A binder to this HPr-rel-A system PqqD family protein from Cyanophyceae has to satisfy several kinds of chemistry at once. The site combines a strand with backbone groups available for hydrogen bonding, helices bearing nonpolar side chains, and charged residues of both signs. The binder examined here is a 125-residue nanobody. None of its variants has been made or assayed, and all structures and binding effects are computed.

Target sequence: MSPLSSLTISNDGFAFNVTTGESYTLNRCAQMVLHRLRSSETQEQIVQAIASEFGMAQGIVERDVADFFQQLHRLGFAGANS

Starting nanobody: EVQLVESGGGVVQPGGSLRLSCAASGFTISSYSMYWYRQAAGIERELIAYIENDGDAFYVDSVKGRFTISRDNSENTMYLQMNSLRAEDTGLYYCARPDRPGLFEIEPVRALGHWGQGTLVTVSS

Here is the predicted structure of the unmutated complex.
Amino acid sequence: MSPLSSLTISNDGFAFNVTTGESYTLNRCAQMVLHRLRSSETQEQIVQAIASEFGMAQGIVERDVADFFQQLHRLGFAGANS
Amino acid sequence: EVQLVESGGGVVQPGGSLRLSCAASGFTISSYSMYWYRQAAGIERELIAYIENDGDAFYVDSVKGRFTISRDNSENTMYLQMNSLRAEDTGLYYCARPDRPGLFEIEPVRALGHWGQGTLVTVSS
């Protein structure tokens, strides 16, 4: 498992895992979630912040955030699961 | 069945323009981020541009200002307008789709789930 801090995120929608050398594409919303995770926000805090900022139903955001955290875990990143 | 079909490739002189199409079937193109890659001989495929499901587009530096990605949701088709073409733009151009839709996307560059067969662009004098 790589720590999430191993992921270097660029403004052009790409990220790089400095530990494994693998490259990823990220959309803008994923970049926001990753920034908040690296600031030690909990999953619940992130869900509430995204739902509030974009005017989205909390249940939809909660499902999508949970799916994203599972994807991070499948890609080998630690600290995405609570 | 999910299918992606690229077209519009051809031979063009340096400084010329070409418009590529990526026709999608088996899914609604506006539900996904959509990607353009290219592969020159002897090089791994490289991502050059993508368009998010909300319509925002992103480009690598080597094509920024010259290429424009767009889509027509009523035709279920994505486009890549390529202007000011250079010899180094020669290659096989692919469109791609991730395996699943979602608000938050992260995908390994090598492992995007669905690809077209590619359309060849040759820039030569």
């Amino acid at each position: 498992m790589s720590p999430l801090s191993s992921l270097t995120i660029s403004n052009d929608g790409f990220a790089f895992n400095v530990t494994t050398g693998e490259s990823y594409t990220l959309n803008r919303c994923a970049q926001m979630v990753l920034h908040r995770l690296r600031s030690s926000e909990t999953q619940e805090q992130i869900v509430q912040a995204i739902a509030s900022e974009f005017g989205m139903a909390q249940g939809i955001v909660e499902r999508d955030v949970a799916d994203f955290f599972q994807q991070l875990h499948r890609l080998g990143f630690a600290g995405a699961n609570s | 069945e999910v299918q992606l079909v690229e077209s519009g490739g051809g031979v063009v002189q340096p400084g010329g323009s070409l418009r590529l199409s990526c026709a999608a079937s088996g899914f609604t193109i506006s539900s996904y981020s959509m990607y353009w890659y290219r592969q020159a001989a002897g090089i791994e495929r490289e991502l050059i541009a993508y368009i998010e499901n909300d319509g925002d587009a992103f480009y690598v530096d080597s094509v920024k200002g010259r290429f424009t990605i767009s889509r027509d949701n009523s035709e279920n088709t994505m486009y890549l307008q390529m202007n000011s073409l250079r010899a180094e733009d020669t290659g096989l151009y692919y469109c791609a789709r991730p395996d699943r839709p979602g608000l938050f996307e992260i995908e390994p560059v090598r492992a995007l789930g669905h690809w077209g067969q590619g359309t060849l662009v040759t820039v030569s004098s």

Residues are numbered sequentially along each chain, without an antibody numbering scheme. Each design is built on and compared with the incumbent, the best design so far, which is initially the starting nanobody.

E52D shortens a CDR2 glutamate that lies against target Asn27 and hydrogen bonds to the backbone of target Arg28. With this mutation, the nanobody is predicted to bind about as strongly. Asp52 keeps the Asn27 contact but loses the hydrogen bond, while binder Lys64 gains a salt bridge to target Asp12, perhaps in compensation. The mutation is not retained.

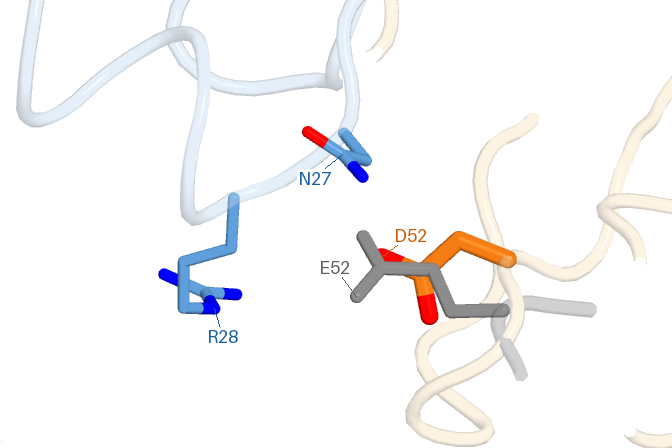
E52D beside target Asn27 and Arg28, with the old side chain in gray, the new one in orange and target residues in blue. Only one of the repeated predictions is pictured each time, with dashes for its possible hydrogen bonds; only those that persist from model to model count as bonds in the text.

I106T alters a CDR3 isoleucine nestled among target Tyr24, Leu26, Phe68, Leu72 and Leu75, its backbone hydrogen bonded to target Gln71. Against the incumbent, this design likely loses on binding. It cannot be placed reliably on the target, but the smaller, more polar threonine plausibly suits this hydrophobic pocket poorly.

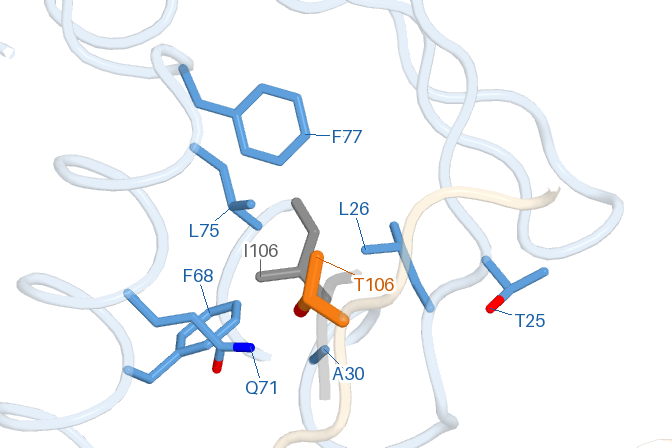
I106T with target Leu26, Phe68, Gln71 and Leu75.

D56W replaces a CDR2 aspartate that rests against target Arg28 and forms a salt bridge with it. The modelled reading is probably no real difference in affinity. Tryptophan still lies against the arginine, and this packing may substitute for the charge pair. Elsewhere, binder Leu103 gains a backbone hydrogen bond to target Asp64, binder Val109 reaches target Phe14, and binder Tyr35 loses its hydrogen bond to target Thr25.

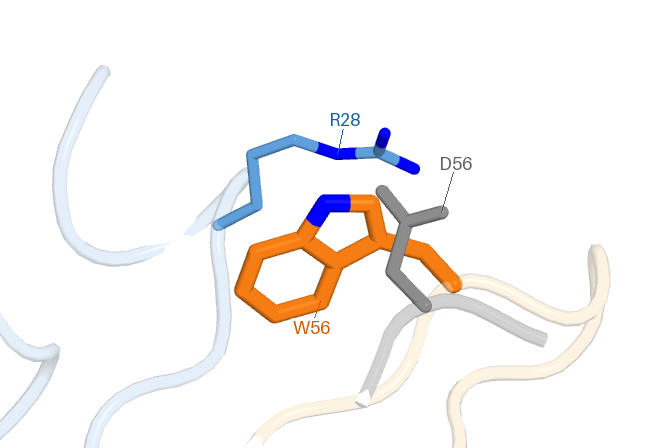
D56W beside target Arg28.

D56K reverses the charge of the same aspartate, still paired with target Arg28 in the incumbent. In silico, affinity is on a par with the incumbent's. Lys56 only grazes the arginine, which now pairs with binder Glu52, an exchange that may cushion the reversal.

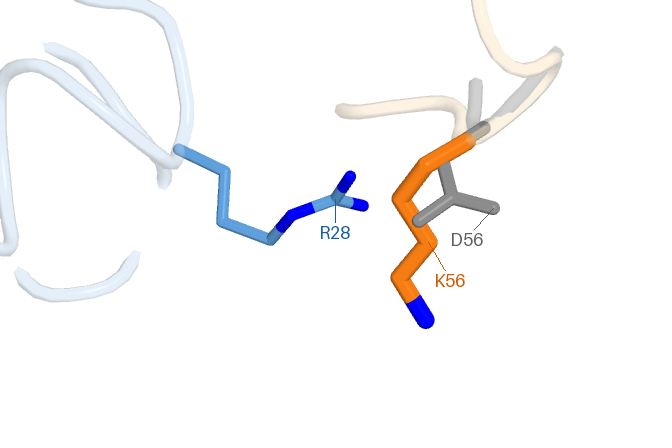
D56K beside target Arg28.

F58D puts a carboxylate in place of a CDR2 ring that sits against target Asp12. So mutated, the nanobody is expected to bind less strongly. The new geometry is uncertain, though lost packing and repulsion between the two aspartates are reasonable explanations.

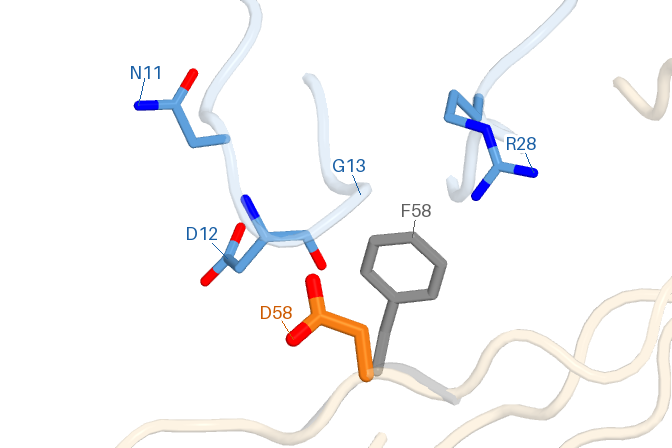
F58D laid onto the incumbent's pose, near target Asn11, Asp12, Gly13 and Arg28.

I106Y substitutes an aromatic ring for the isoleucine in the pocket around target Leu26 and Phe68. Compared with the incumbent, it is predicted to lose on binding. No dependable arrangement of the complex emerges. Taken with threonine, the result suggests that the pocket is sensitive to size and shape, to a hydroxyl group, or to both.

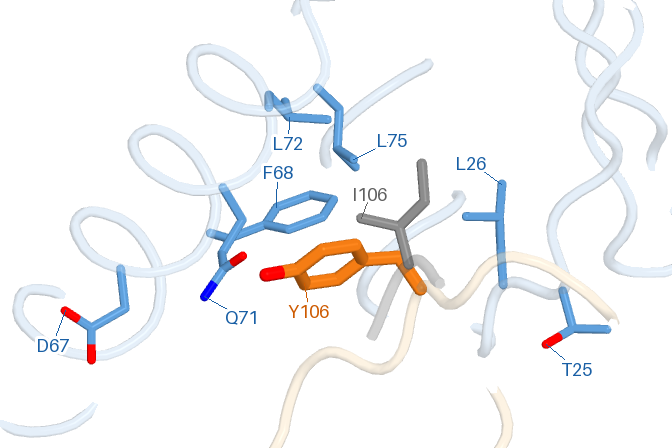
I106Y among target Leu26, Phe68, Gln71, Leu72 and Leu75.

Y50Q changes a CDR2 tyrosine that covers target Gly13 and hydrogen bonds to the backbone of target Leu26. The prediction reads as little or no change in affinity. Glutamine gives up the glycine contact but preserves the hydrogen bond, which may be the more useful interaction.

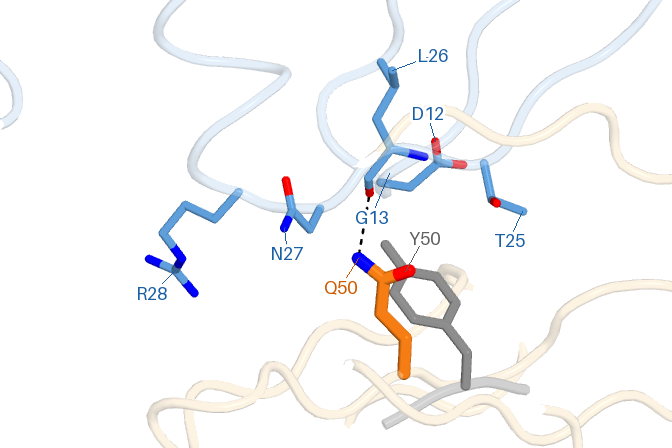
Y50Q with target Gly13, Thr25, Leu26 and Asn27.

F104Y adds a hydroxyl to a CDR3 ring surrounded by the target's helical residues Cys29, Ala30, Val33, Ile50, Asp64, Val65 and Phe68. Computed affinity is about level with the incumbent's. Tyrosine keeps all these neighbours except Ile50, so the ring apparently does much the same work. Binder Leu103 loses contact with target Met56 and Asp64, while binder Glu52 and Lys64 gain salt bridges to target Arg28 and Asp12, respectively.

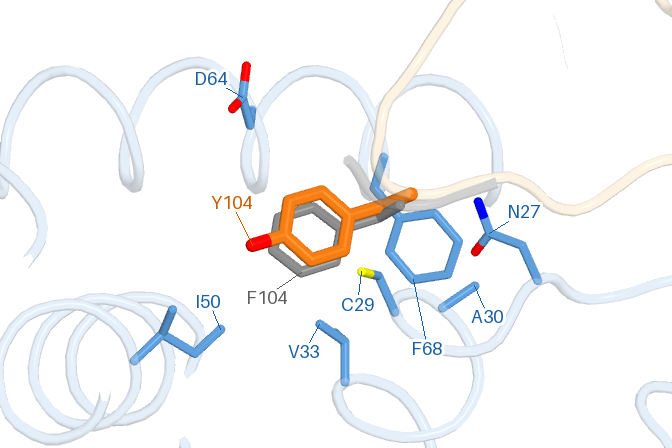
F104Y among target Cys29, Ala30, Val33, Ile50, Asp64 and Phe68.

Y59V and L103D are made together. Binder Tyr59, in CDR2, scarcely reaches target Asp12, whereas Leu103, in CDR3, contacts target Cys29, Met56 and Asp64 and bonds through its backbone to target Asn27. With both mutations, the nanobody is predicted to bind less strongly. Its contacts cannot be assigned with confidence. A carboxylate beside target Asp64 could be unfavorable, but the effects of the two mutations cannot be separated.

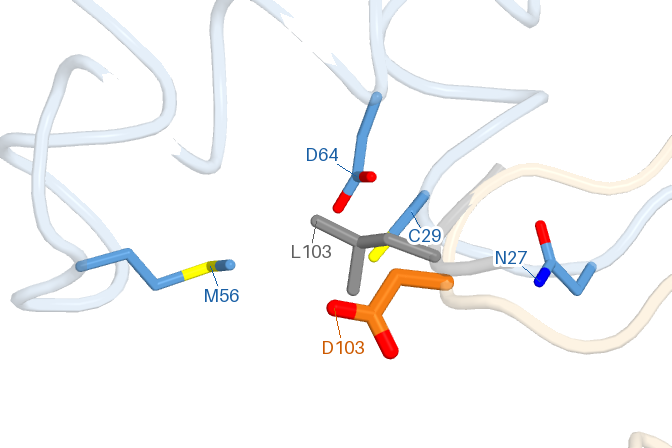
L103D with target Asn27, Cys29, Met56 and Asp64.

E105L removes the charge from a CDR3 residue that touches target Asn27 and holds it through backbone hydrogen bonds. Against the incumbent, the modelled result is a likely tie on binding. Leucine preserves these interactions, as might be expected of bonds made by the main chain. Among other shifts, binder Tyr50 moves its hydrogen bond from the backbone of target Leu26 to that of Arg28, and binder Tyr35 loses its bond to target Thr25.

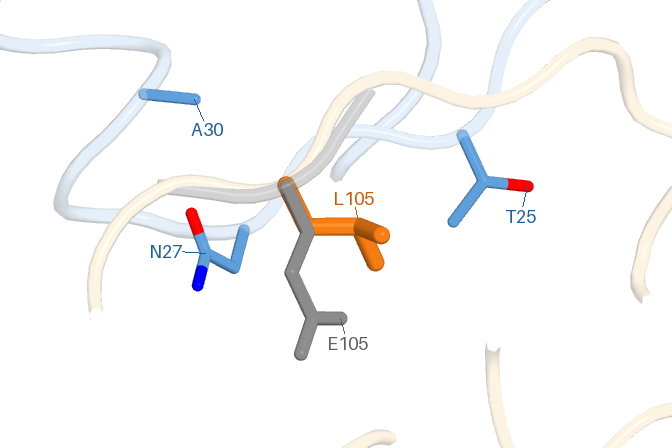
E105L near target Thr25, Asn27 and Ala30.

F104K replaces the ring lodged among target Val33, Val65, Phe68 and their neighbours with a flexible, charged chain. The computed verdict is a probable loss in affinity. The binding mode is unresolved, but since tyrosine is tolerated, the cost plausibly comes from removing the ring and bringing charge into a largely nonpolar cavity. The starting nanobody remains the incumbent.

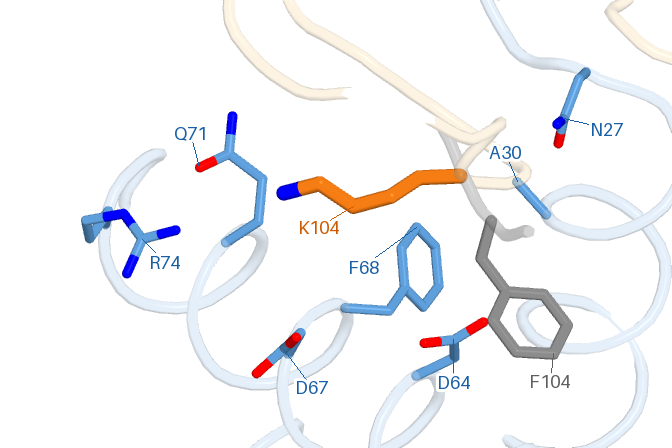
F104K laid onto the incumbent's pose, near target Ala30, Asp64, Asp67 and Phe68.

E52D is next combined with E107Y. Binder Glu52 contacts target Asn27 and Arg28, and Glu107, in CDR3, pairs backbone to backbone with target Thr25. In silico, affinity improves, and the double mutant becomes the incumbent. Both positions keep their contacts. Binder Asn53 gains a hydrogen bond to target Asn27 and binder Lys64 a salt bridge to target Asp12, while binder Asp54 loses its bridge to target Arg28. Because E52D alone is neutral, the gain probably requires Tyr107, alone or with Asp52, although its contacts do not show why.

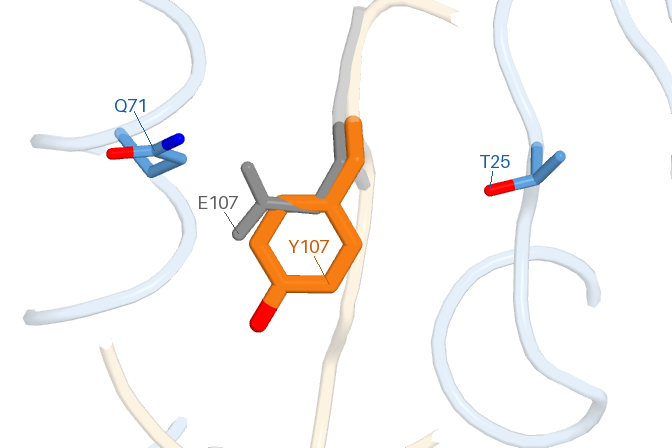
E107Y with target Thr25 and Gln71.

F58H exchanges the CDR2 phenylalanine, now lying on target Asp12 and Gly13, for a polar ring. With this mutation, the nanobody is predicted to bind more strongly, and the change is carried forward. His58 keeps both contacts, adds target Phe14 and hydrogen bonds to the Asp12 backbone, although binder Asp52 loses its bond to target Arg28. Histidine seems to offer ring packing and polarity without the negative charge of aspartate.

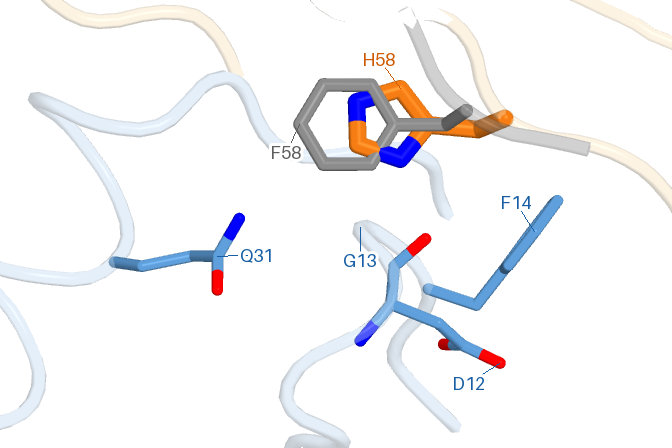
F58H with target Asp12, Gly13, Phe14 and Gln31.

D54E and E105K together lengthen a CDR2 aspartate at the fringe of target Arg28 and Cys29 and reverse the charge of the glutamate on target Asn27. Against the incumbent, this design is predicted to lose heavily on binding. No trustworthy structure explains the loss. The earlier tolerance of Leu105 suggests that the glutamate's charge is dispensable, but either new side chain could be responsible.

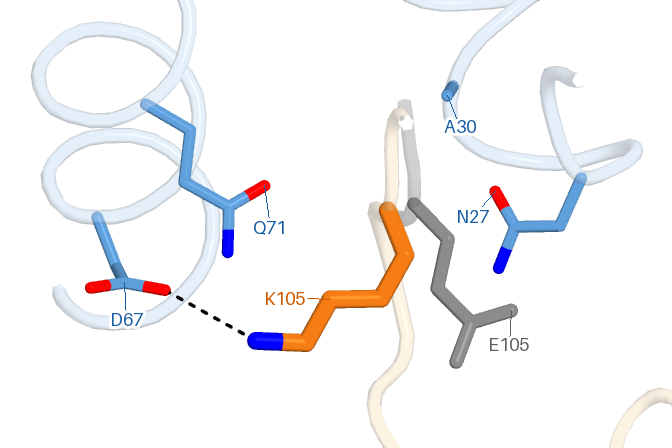
E105K near target Asn27, Ala30, Asp67 and Gln71.

Y35N shortens the CDR1 tyrosine that leans on target Thr25 and hydrogen bonds to it. The modelled reading is probably a loss in affinity. Asn35 makes no persistent target contact, and binder His58 parts from target Phe14. Since earlier designs shed the Thr25 hydrogen bond without penalty, the ring's reach and packing likely matter more.

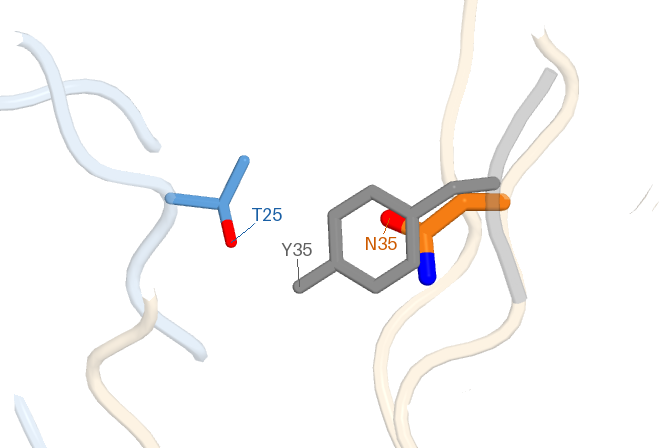
Y35N beside target Thr25.

D54F places an aromatic ring where binder Asp54 only brushes target Arg28 and Cys29. Computed affinity improves greatly, making this design the incumbent. The new ring lies across target Asn27, Arg28 and Cys29, and the residue's backbone hydrogen bonds to Arg28. Binder Asp52 regains its bond to the Arg28 backbone, and binder Ile106 adds packing against target Gln71. The likely benefit is that a marginal position now covers a real patch of surface.

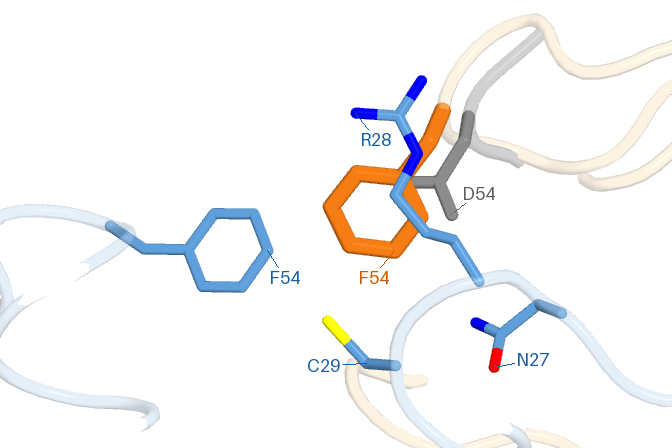
D54F with target Asn27, Arg28, Cys29 and the target's own Phe54.

V109L enlarges a CDR3 valine that contacts target Ser23 and Tyr24 and pairs with the Ser23 backbone. So mutated, the nanobody is expected to bind about as strongly, and valine stays. Leucine reproduces these interactions, so its extra carbon appears to add little, while binder Phe54 loses contact with target Asn27.

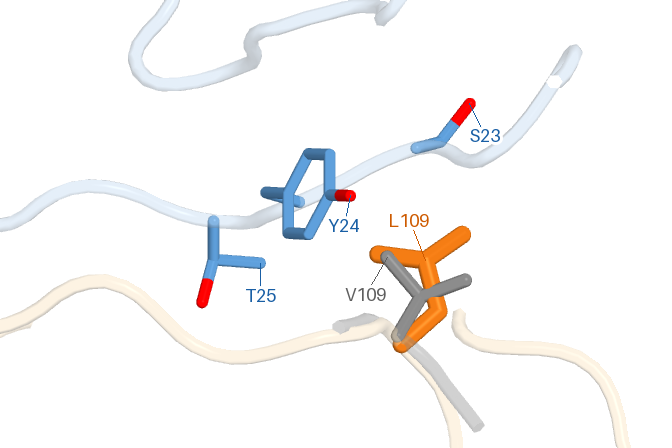
V109L with target Ser23, Tyr24 and Thr25.

The best design overall carries E52D, D54F, F58H and E107Y. Its interface is modelled with confidence, and its predicted binding is far better than that of the starting nanobody.

Final sequence: EVQLVESGGGVVQPGGSLRLSCAASGFTISSYSMYWYRQAAGIERELIAYIDNFGDAHYVDSVKGRFTISRDNSENTMYLQMNSLRAEDTGLYYCARPDRPGLFEIYPVRALGHWGQGTLVTVSS

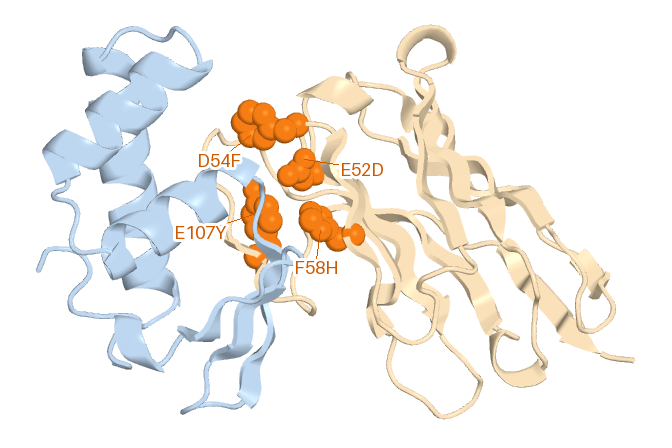
The final complex, with the target in pale blue, the binder in pale orange and side chains that differ from the start as orange spheres.

The predictions favor a binder whose CDR3 backbone pairs with target Asn27, Thr25 and Ser23 through positions 105, 107 and 109, with tyrosine at 107 accompanied by aspartate at 52. Against the target's helices, they favor an aromatic ring at binder position 104 and a branched hydrocarbon, isoleucine, at 106. Outside CDR3, the preferred rings are tyrosine at 35 on target Thr25, histidine at 58 on the target's Asp12 loop, and especially phenylalanine at 54 across target Asn27 to Cys29. Binder positions 50, 56 and 109 tolerate the alternatives examined. The predictions argue against lysine at 104, threonine or tyrosine at 106, aspartate at 58 and asparagine at 35, and against Y59V with L103D and D54E with E105K, which can be judged only as pairs.